Designing a small binder for a hemerythrin family protein

The surface our binder covers is a helical patch, part greasy and part charged, on a hemerythrin family protein from a Clostridiales bacterium. The binder is a three-helix miniprotein of 76 residues. Every structure and every effect on binding here is computed rather than measured.

Target sequence: MYFEWKDNYEMGVKEVDDQHRKLFQIGRKLSDIIQSENVLHNYDEIERILIELKNYTIEHFSKEEQFMKEHGYTDLVSHAMEHAFLRKKLMKIDSLKEPNHKTLVELVSFVSDWISQHILITDMKIRNFLILVEKYPGA

Starting binder sequence: SRRREIKRRIILEIVRRLIRKEGKFDFESFRKLARVFKALMRKGILSDEEAMEIFEEALDEFDEYLEERERRRRRR

Predicted starting complex, target first:
Amino acid sequence: MYFEWKDNYEMGVKEVDDQHRKLFQIGRKLSDIIQSENVLHNYDEIERILIELKNYTIEHFSKEEQFMKEHGYTDLVSHAMEHAFLRKKLMKIDSLKEPNHKTLVELVSFVSDWISQHILITDMKIRNFLILVEKYPGA
Amino acid sequence: SRRREIKRRIILEIVRRLIRKEGKFDFESFRKLARVFKALMRKGILSDEEAMEIFEEALDEFDEYLEERERRRRRR
């Protein structure tokens, strides 16, 4: 199962947590289609959801970077480099032409695992920074 | 400026070597590269904007490198 939401993904900033949940909701649609094992009959839907996932993730990264900038987060640039790496991978969705099931599974698995690790490791540093400077956005 | 362009080319060449040494660019390899950029920013060698610009160009070049390597494998 891909894009399974877990309680330890909560980093304590409501706007960010809401966006992360929405991102996982979009990704879960792909997980459900992959489980059906009928990718050819769902290609148009897969394409729409892949584009939705790409656009939402890119928009989310933009908002998160602006949030970090507004709060003076000291590791903003290194955090944004993680965003740039995944953004580059997601931009390749525009050139996908009828991916077979294996290709789709590999892409969805990679994005799901990468985003989960990004949240658990890199986004949690934002929470620790805000606690240190005694700021709790959305608290 | 010519000095800024030379600096940019040197750093980009170092990044190219790091990426190609790994053979693929996974999460651990990315974190090594990010540490290099963080050190250069802390030393004042790169501004934030320079670091991001060079990093994104390196990602583009790495994608092109992988695509060329795949084309050569398919010709065999």

At the start, the binder's second and third helices and the loop before the second lie against target V77, M81 and F85, with salt bridges to target D75, E82, K88 and K92. Each round mutates the best design so far. Residues belong to the binder unless marked as the target's.

Problem 1. Suppose someone swaps in E56N on the third helix. Would that be an upgrade for binding?

Solution. No, the prediction is more of a wash. E56 only grazes target A84, while the shorter, neutral asparagine rests against target K88. The new contact brings no clear benefit, so E56 stays.

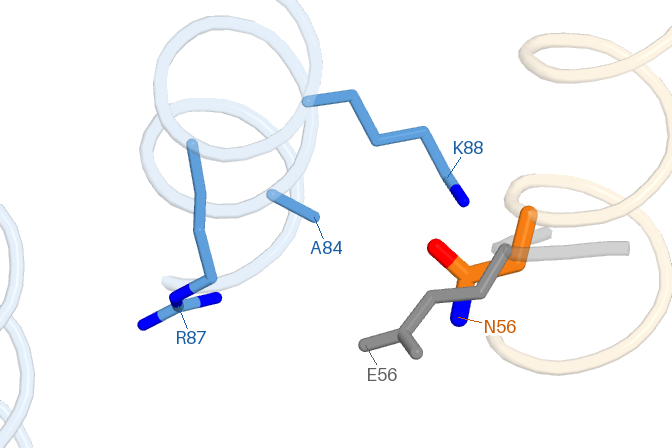
E56N near target A84, R87 and K88, with the old side chain gray, the new one orange and target residues blue. Only one of the repeated predictions is pictured each time, with dashes for its possible hydrogen bonds; the description keeps to bonds found in a majority of the models.

Problem 2. Would ordering M52Q, on the third helix, give us a better binder than we have now?

Solution. No, a worse one is predicted. M52 nestles against target A80 and M81, whereas glutamine meets target V77 instead. A polar amide probably suits this greasy spot poorly, and we keep methionine.

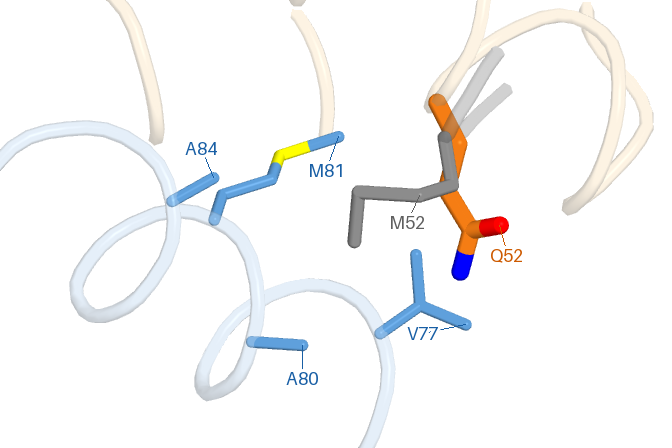
M52Q beside target V77, A80 and M81.

Problem 3. Up, down or flat: how does D63A, on the third helix, affect predicted binding?

Solution. Flat. Alanine gives up the salt bridge to target K92. Elsewhere, R31 loses its bridge to target E82 and E56 gains one to target K88. The charge at 63 seems dispensable, but the mutation is not adopted.

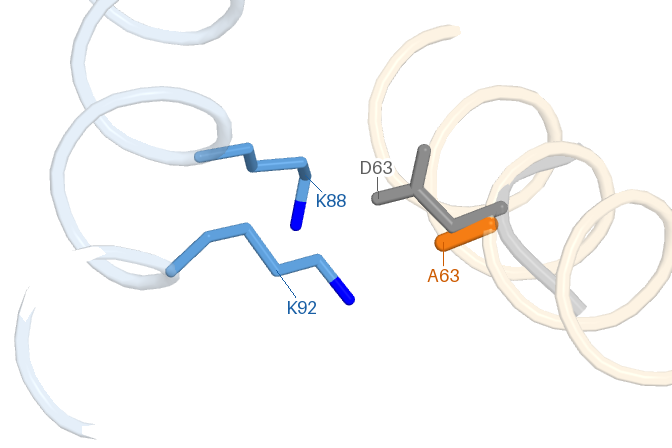
D63A near target K88 and K92.

Problem 4. Suppose we put M41H into the second helix. Is that an upgrade?

Solution. Yes, a predicted upgrade, and we keep it. Both side chains lean on target V77, so that contact alone does not explain the gain. K38 now lies against target S78, M52 reaches target V77, and R31 is no longer near the like charge of target K125. Perhaps the ring seats the binder more comfortably.

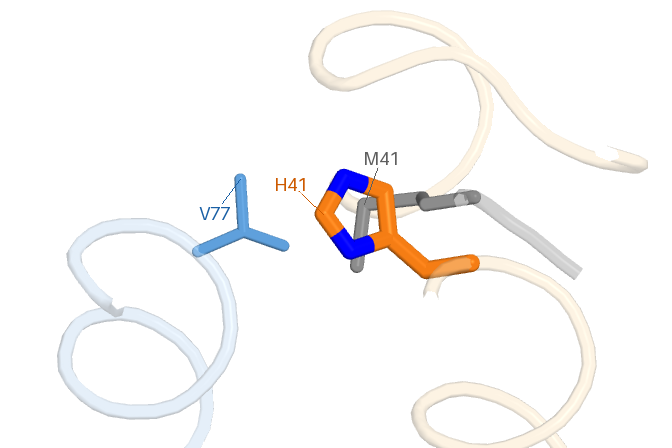
M41H beside target V77.

Problem 5. Would ordering L18V, on the first helix, give us a better binder?

Solution. No, an equivalent one is expected. Neither side chain keeps in touch with the target. F27 picks up target D113 and E56 picks up target A84, to no evident advantage, so L18 remains.

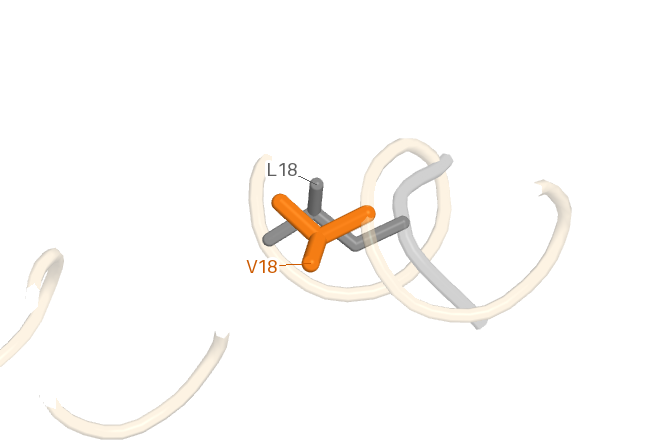
L18V, with no target residue near enough to draw.

Problem 6. Up, down or flat: what does K38A, on the second helix, do to predicted binding?

Solution. Far down. Lysine lies against target S78 and hydrogen-bonds to it, while alanine scarcely reaches target S78 or M81. M52 also loses target V77, and L59 loses target A84. Position 38 apparently needs enough side chain to span the gap, so we discard the mutation.

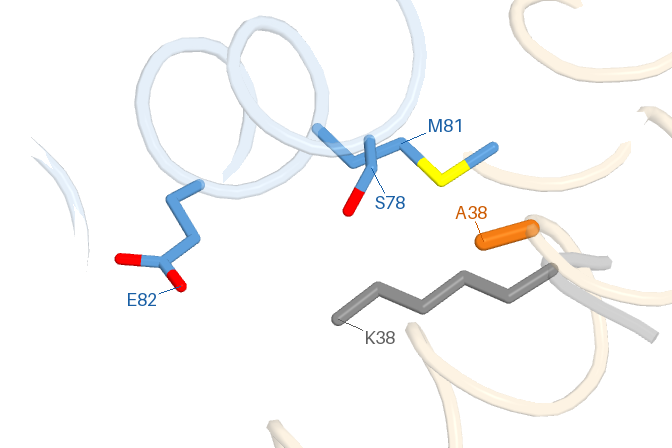
K38A facing target S78, M81 and E82.

Problem 7. Suppose K38A comes with F55K and E56A on the third helix. Would that be an upgrade?

Solution. No, a large predicted downgrade. The binder has no reliable placement, so we cannot read new contacts. The set repeats the costly trimming at 38 and puts a charge where F55 covers target M81, either of which could hurt. E56 has only glancing contacts to lose.

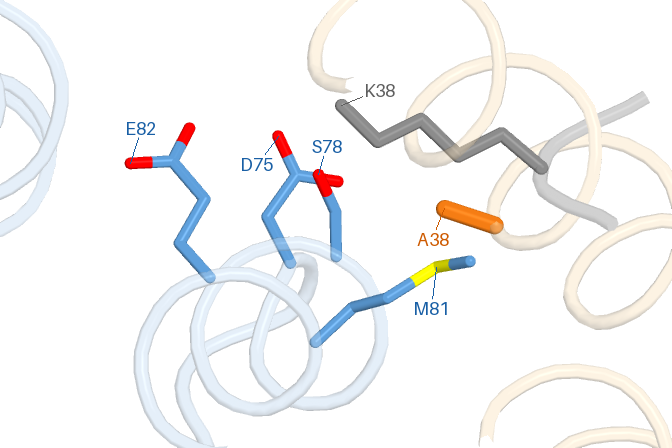
K38A near target D75, S78, M81 and E82.

Problem 8. Would ordering F25D in the loop, A34W on the second helix and L59W on the third give us a better binder?

Solution. No, a far worse one is predicted. F25 rests on target F85 and makes a backbone hydrogen bond with target K89, and aspartate holds neither. W34 gains hydrogen bonds to target S78, while W59 keeps target F85 and K88 but drops A84. The lost loop contact is a plausible cause, though not isolated.

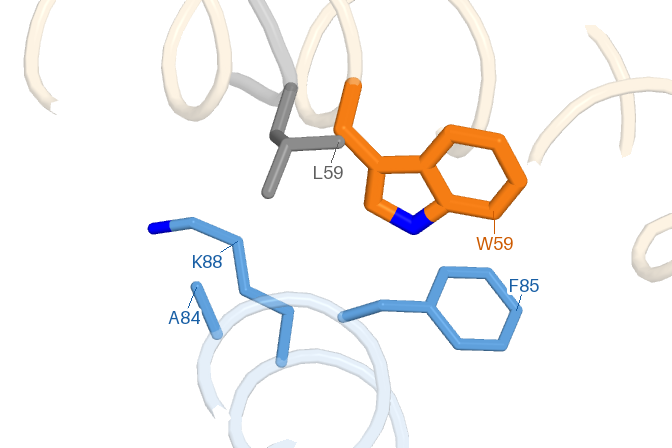
L59W beside target A84, F85 and K88.

Problem 9. Up, down or flat: how do F25L and the third-helix mutations D60A and D63N affect predicted binding?

Solution. Sharply down. Leucine still touches target F85, but the backbone hydrogen bond with target K89 disappears. Neutralizing the aspartates also removes their salt bridges to target K88 and K92. Since D63A alone is tolerated in round 3, suspicion falls more on positions 25 and 60.

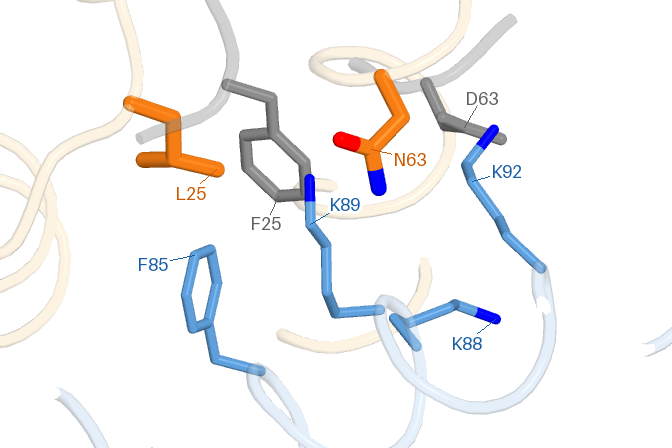
D63N and F25L with target F85, K88, K89 and K92.

Problem 10. Suppose someone combines the loop mutation D26W with K38F and M52Y. An upgrade?

Solution. No, a large computed downgrade, with no trustworthy bound arrangement. Beforehand, D26 skims target F85, K38 holds target S78, and M52 fits against target V77, A80 and M81. Three bulky rings may crowd the interface, but we cannot single one out.

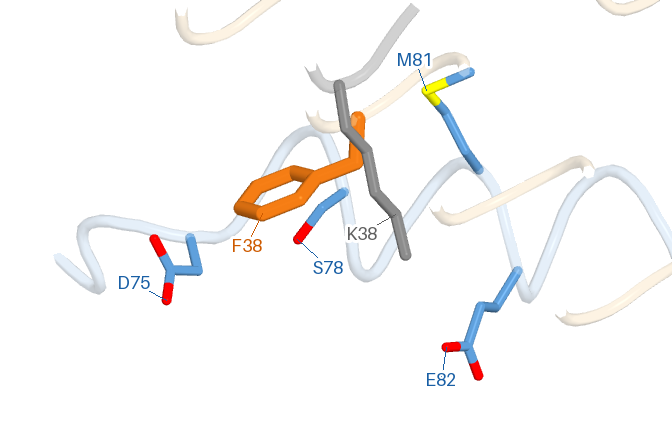
K38F near target D75, S78, M81 and E82.

Problem 11. Would ordering F27Q and K38L on the second helix, along with D63A, give us a better binder?

Solution. Yes, a better one is predicted, and all three carry forward. Where F27 simply presses on target W114, glutamine hydrogen-bonds to it and touches target F85. L38 gives up lysine's hydrogen bond but covers target S78 and M81, suggesting that nonpolar bulk can serve here. A63 lets go of target K88 and K92. The credit belongs to the set.

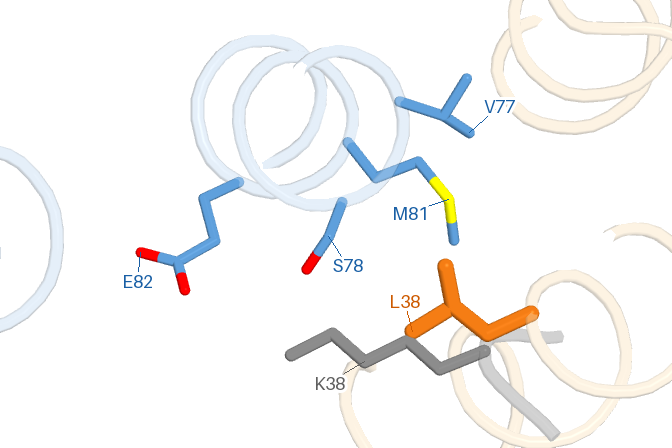
K38L among target V77, S78, M81 and E82.

Problem 12. Up, down or flat: what do D26Y, the second-helix mutation F30W, and D60Y do to predicted binding?

Solution. Down. Y26 finds no lasting partner. W30 keeps target E82 and F85 but trades target M81 for W114, and Q27 loses its hydrogen bond to that tryptophan. Y60 touches target K88 without aspartate's salt bridge. The added bulk seems a poor exchange for those polar pairings.

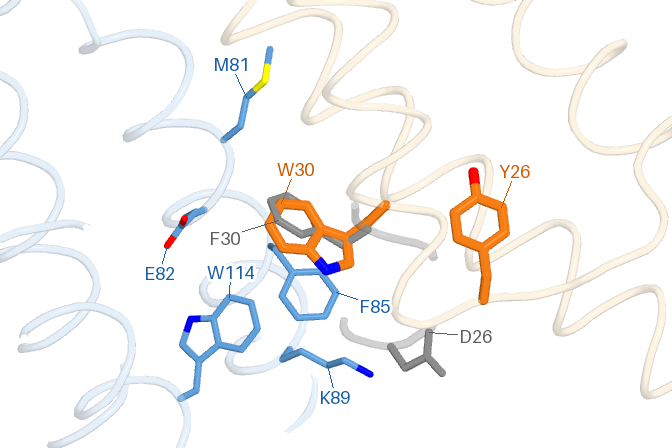
F30W and D26Y with target M81, E82, F85, K89 and W114.

Problem 13. Suppose we swap in F25L, L38V and F55L. Would that be an upgrade?

Solution. No, the predicted downgrade is large. L25 retains target F85 but loses target K88 and K89. V38 and L55 both keep target M81 while losing target S78 and A84, respectively. All three remain greasy but are smaller, so reach and shape probably matter too.

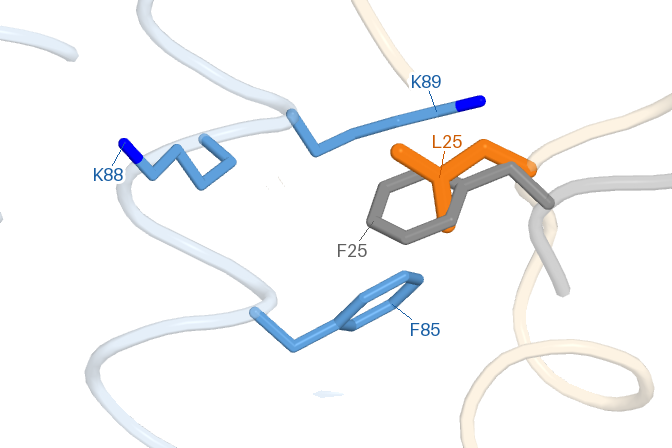
F25L beside target F85, K88 and K89.

Problem 14. Would ordering A34Q give us a better binder than we have now?

Solution. Yes, a better one is expected, and it becomes the best design so far. Alanine hardly reaches target M81. Glutamine lies against it and hydrogen-bonds to both the side chain and backbone of target S78, apparently filling unused space with a well-placed amide. R31 also bridges to target E82, and L59 meets target F85. Tryptophan makes similar bonds in round 8, where its bulk or the accompanying mutations may outweigh them.

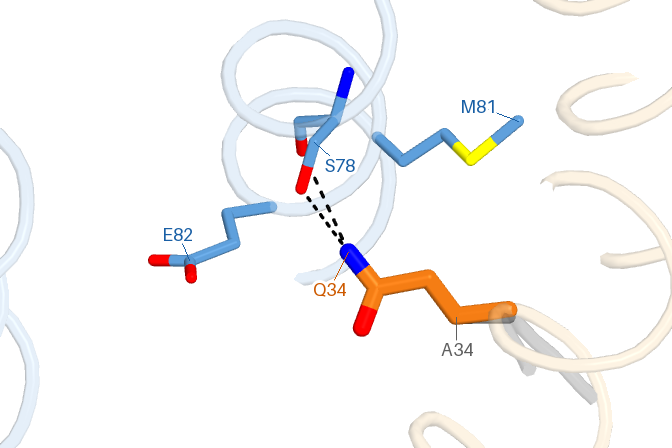
A34Q facing target S78, M81 and E82.

Problem 15. Up, down or flat: how do F25L, F30P and H41R affect predicted binding?

Solution. Far down. L25 comes away from the target, and P30 keeps target F85 but loses target M81 and E82. Proline, lacking a backbone amide hydrogen, may also disturb the second helix. R41 still touches target V77, so the other two mutations look more suspect.

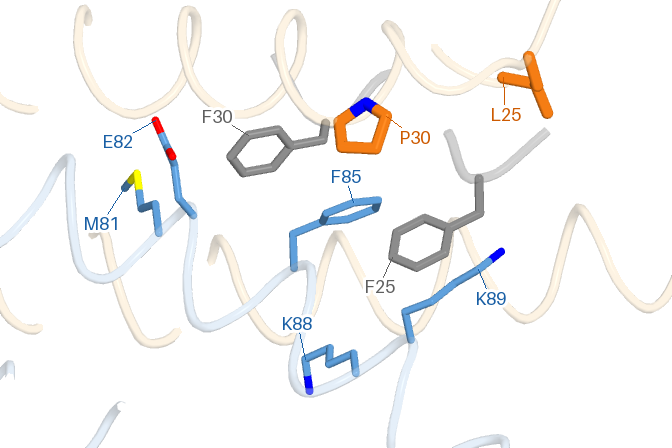
F30P and F25L with target M81, E82, F85, K88 and K89.

Problem 16. Suppose someone introduces F25Y, D26V and Q34I. Is that an upgrade?

Solution. No, a steep downgrade is predicted. Neither new loop residue holds the target, although tyrosine adds only a hydroxyl to phenylalanine. Isoleucine cannot make glutamine's hydrogen bonds to target S78 and merely brushes target E82. Losses at both sites probably contribute.

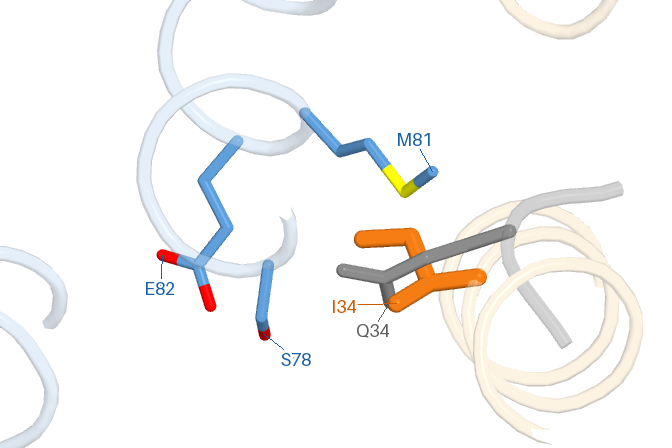
Q34I near target S78, M81 and E82.

Problem 17. Would ordering E56K give us a better binder?

Solution. No, an equivalent one is predicted, and E56 stays. By now the glutamate forms a salt bridge with target R87, and lysine puts a like charge there instead. The contacts do not explain the indifference, though water may screen this pair.

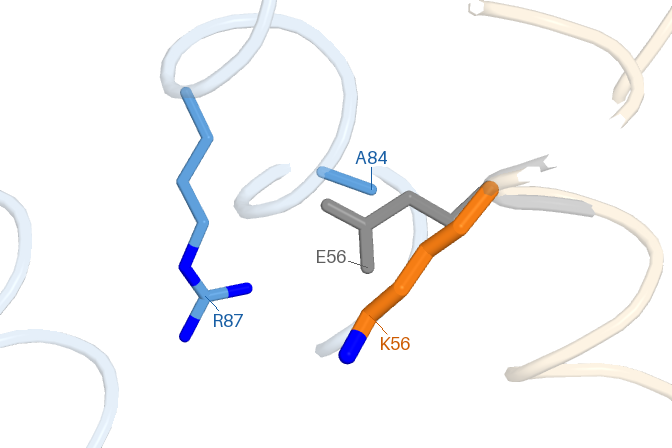
E56K beside target A84 and R87.

Problem 18. Up, down or flat: what do M52L, F62M and Y65F, all on the third helix, do to predicted binding?

Solution. Up, and we keep all three. Leucine covers target V77 and A80 just as methionine does, while positions 62 and 65 have no lasting target contact before or after. The contacts leave the gain unexplained, and better packing within the binder is only a guess.

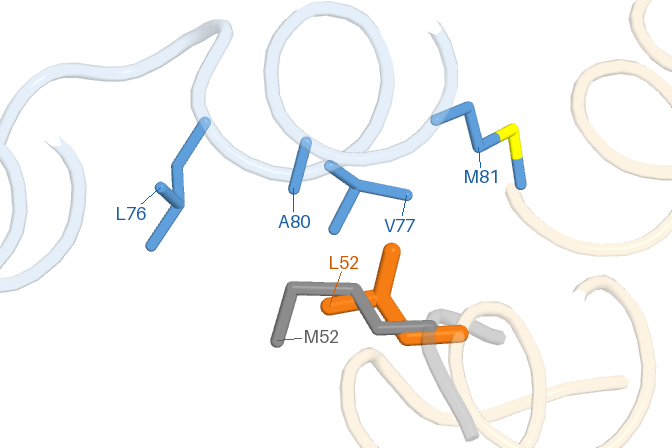
M52L among target L76, V77, A80 and M81.

Problem 19. Suppose we put F37Y into the second helix. Would that be an upgrade?

Solution. No, a predicted downgrade, so F37 stays. Both rings rest on target M81, and the contacts show no cause. Possibly the added hydroxyl is poorly accommodated in nonpolar surroundings.

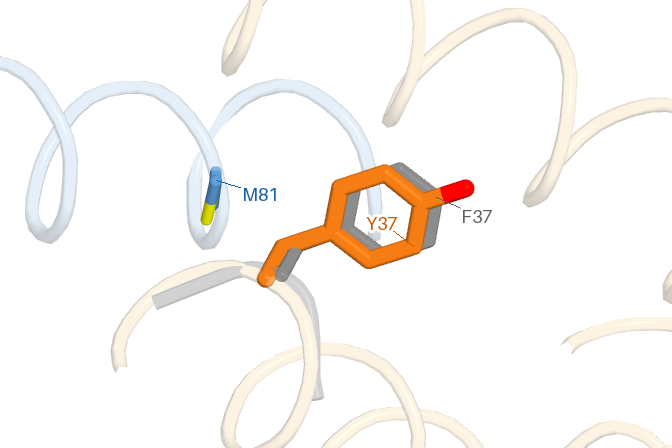
F37Y beside target M81.

The best design overall comes from round 18 and carries F27Q, A34Q, K38L, M41H, M52L, F62M, D63A and Y65F. Its interface is modelled with confidence, and it is predicted to bind far better than the start.

Final binder sequence: SRRREIKRRIILEIVRRLIRKEGKFDQESFRKLQRVFLALHRKGILSDEEALEIFEEALDEMAEFLEERERRRRRR

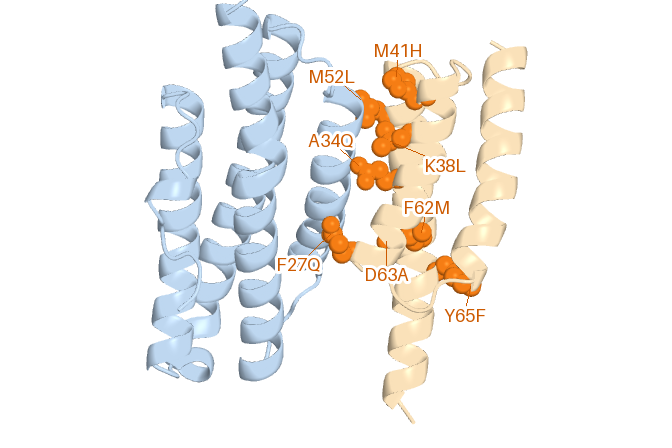
The final complex, with the target pale blue, the binder pale orange and side chains that differ from the start as orange spheres.

What, then, does this target want? The predictions favor a fitted nonpolar cover for target M81, supplied by F30, F37, L38 and F55, with H41 on target V77 and leucine or methionine at 52 beside target A80. They also favor F25 against target F85, K88 and K89. Every set that replaces it fares far worse, although it is never changed alone.

Among polar contacts, the best supported is Q34 hydrogen-bonding to target S78. Q27 with target W114 and D60 with target K88 look useful, but that evidence comes from combined mutations. The salt bridges from positions 56 and 63 appear optional.

The predictions disfavor alanine at 38, glutamine at 52 and tyrosine at 37, each tested alone. With less certainty about the individual culprits, they also argue against shrinking or charging the central nonpolar residues, placing proline in the second helix, and adding several large rings at once.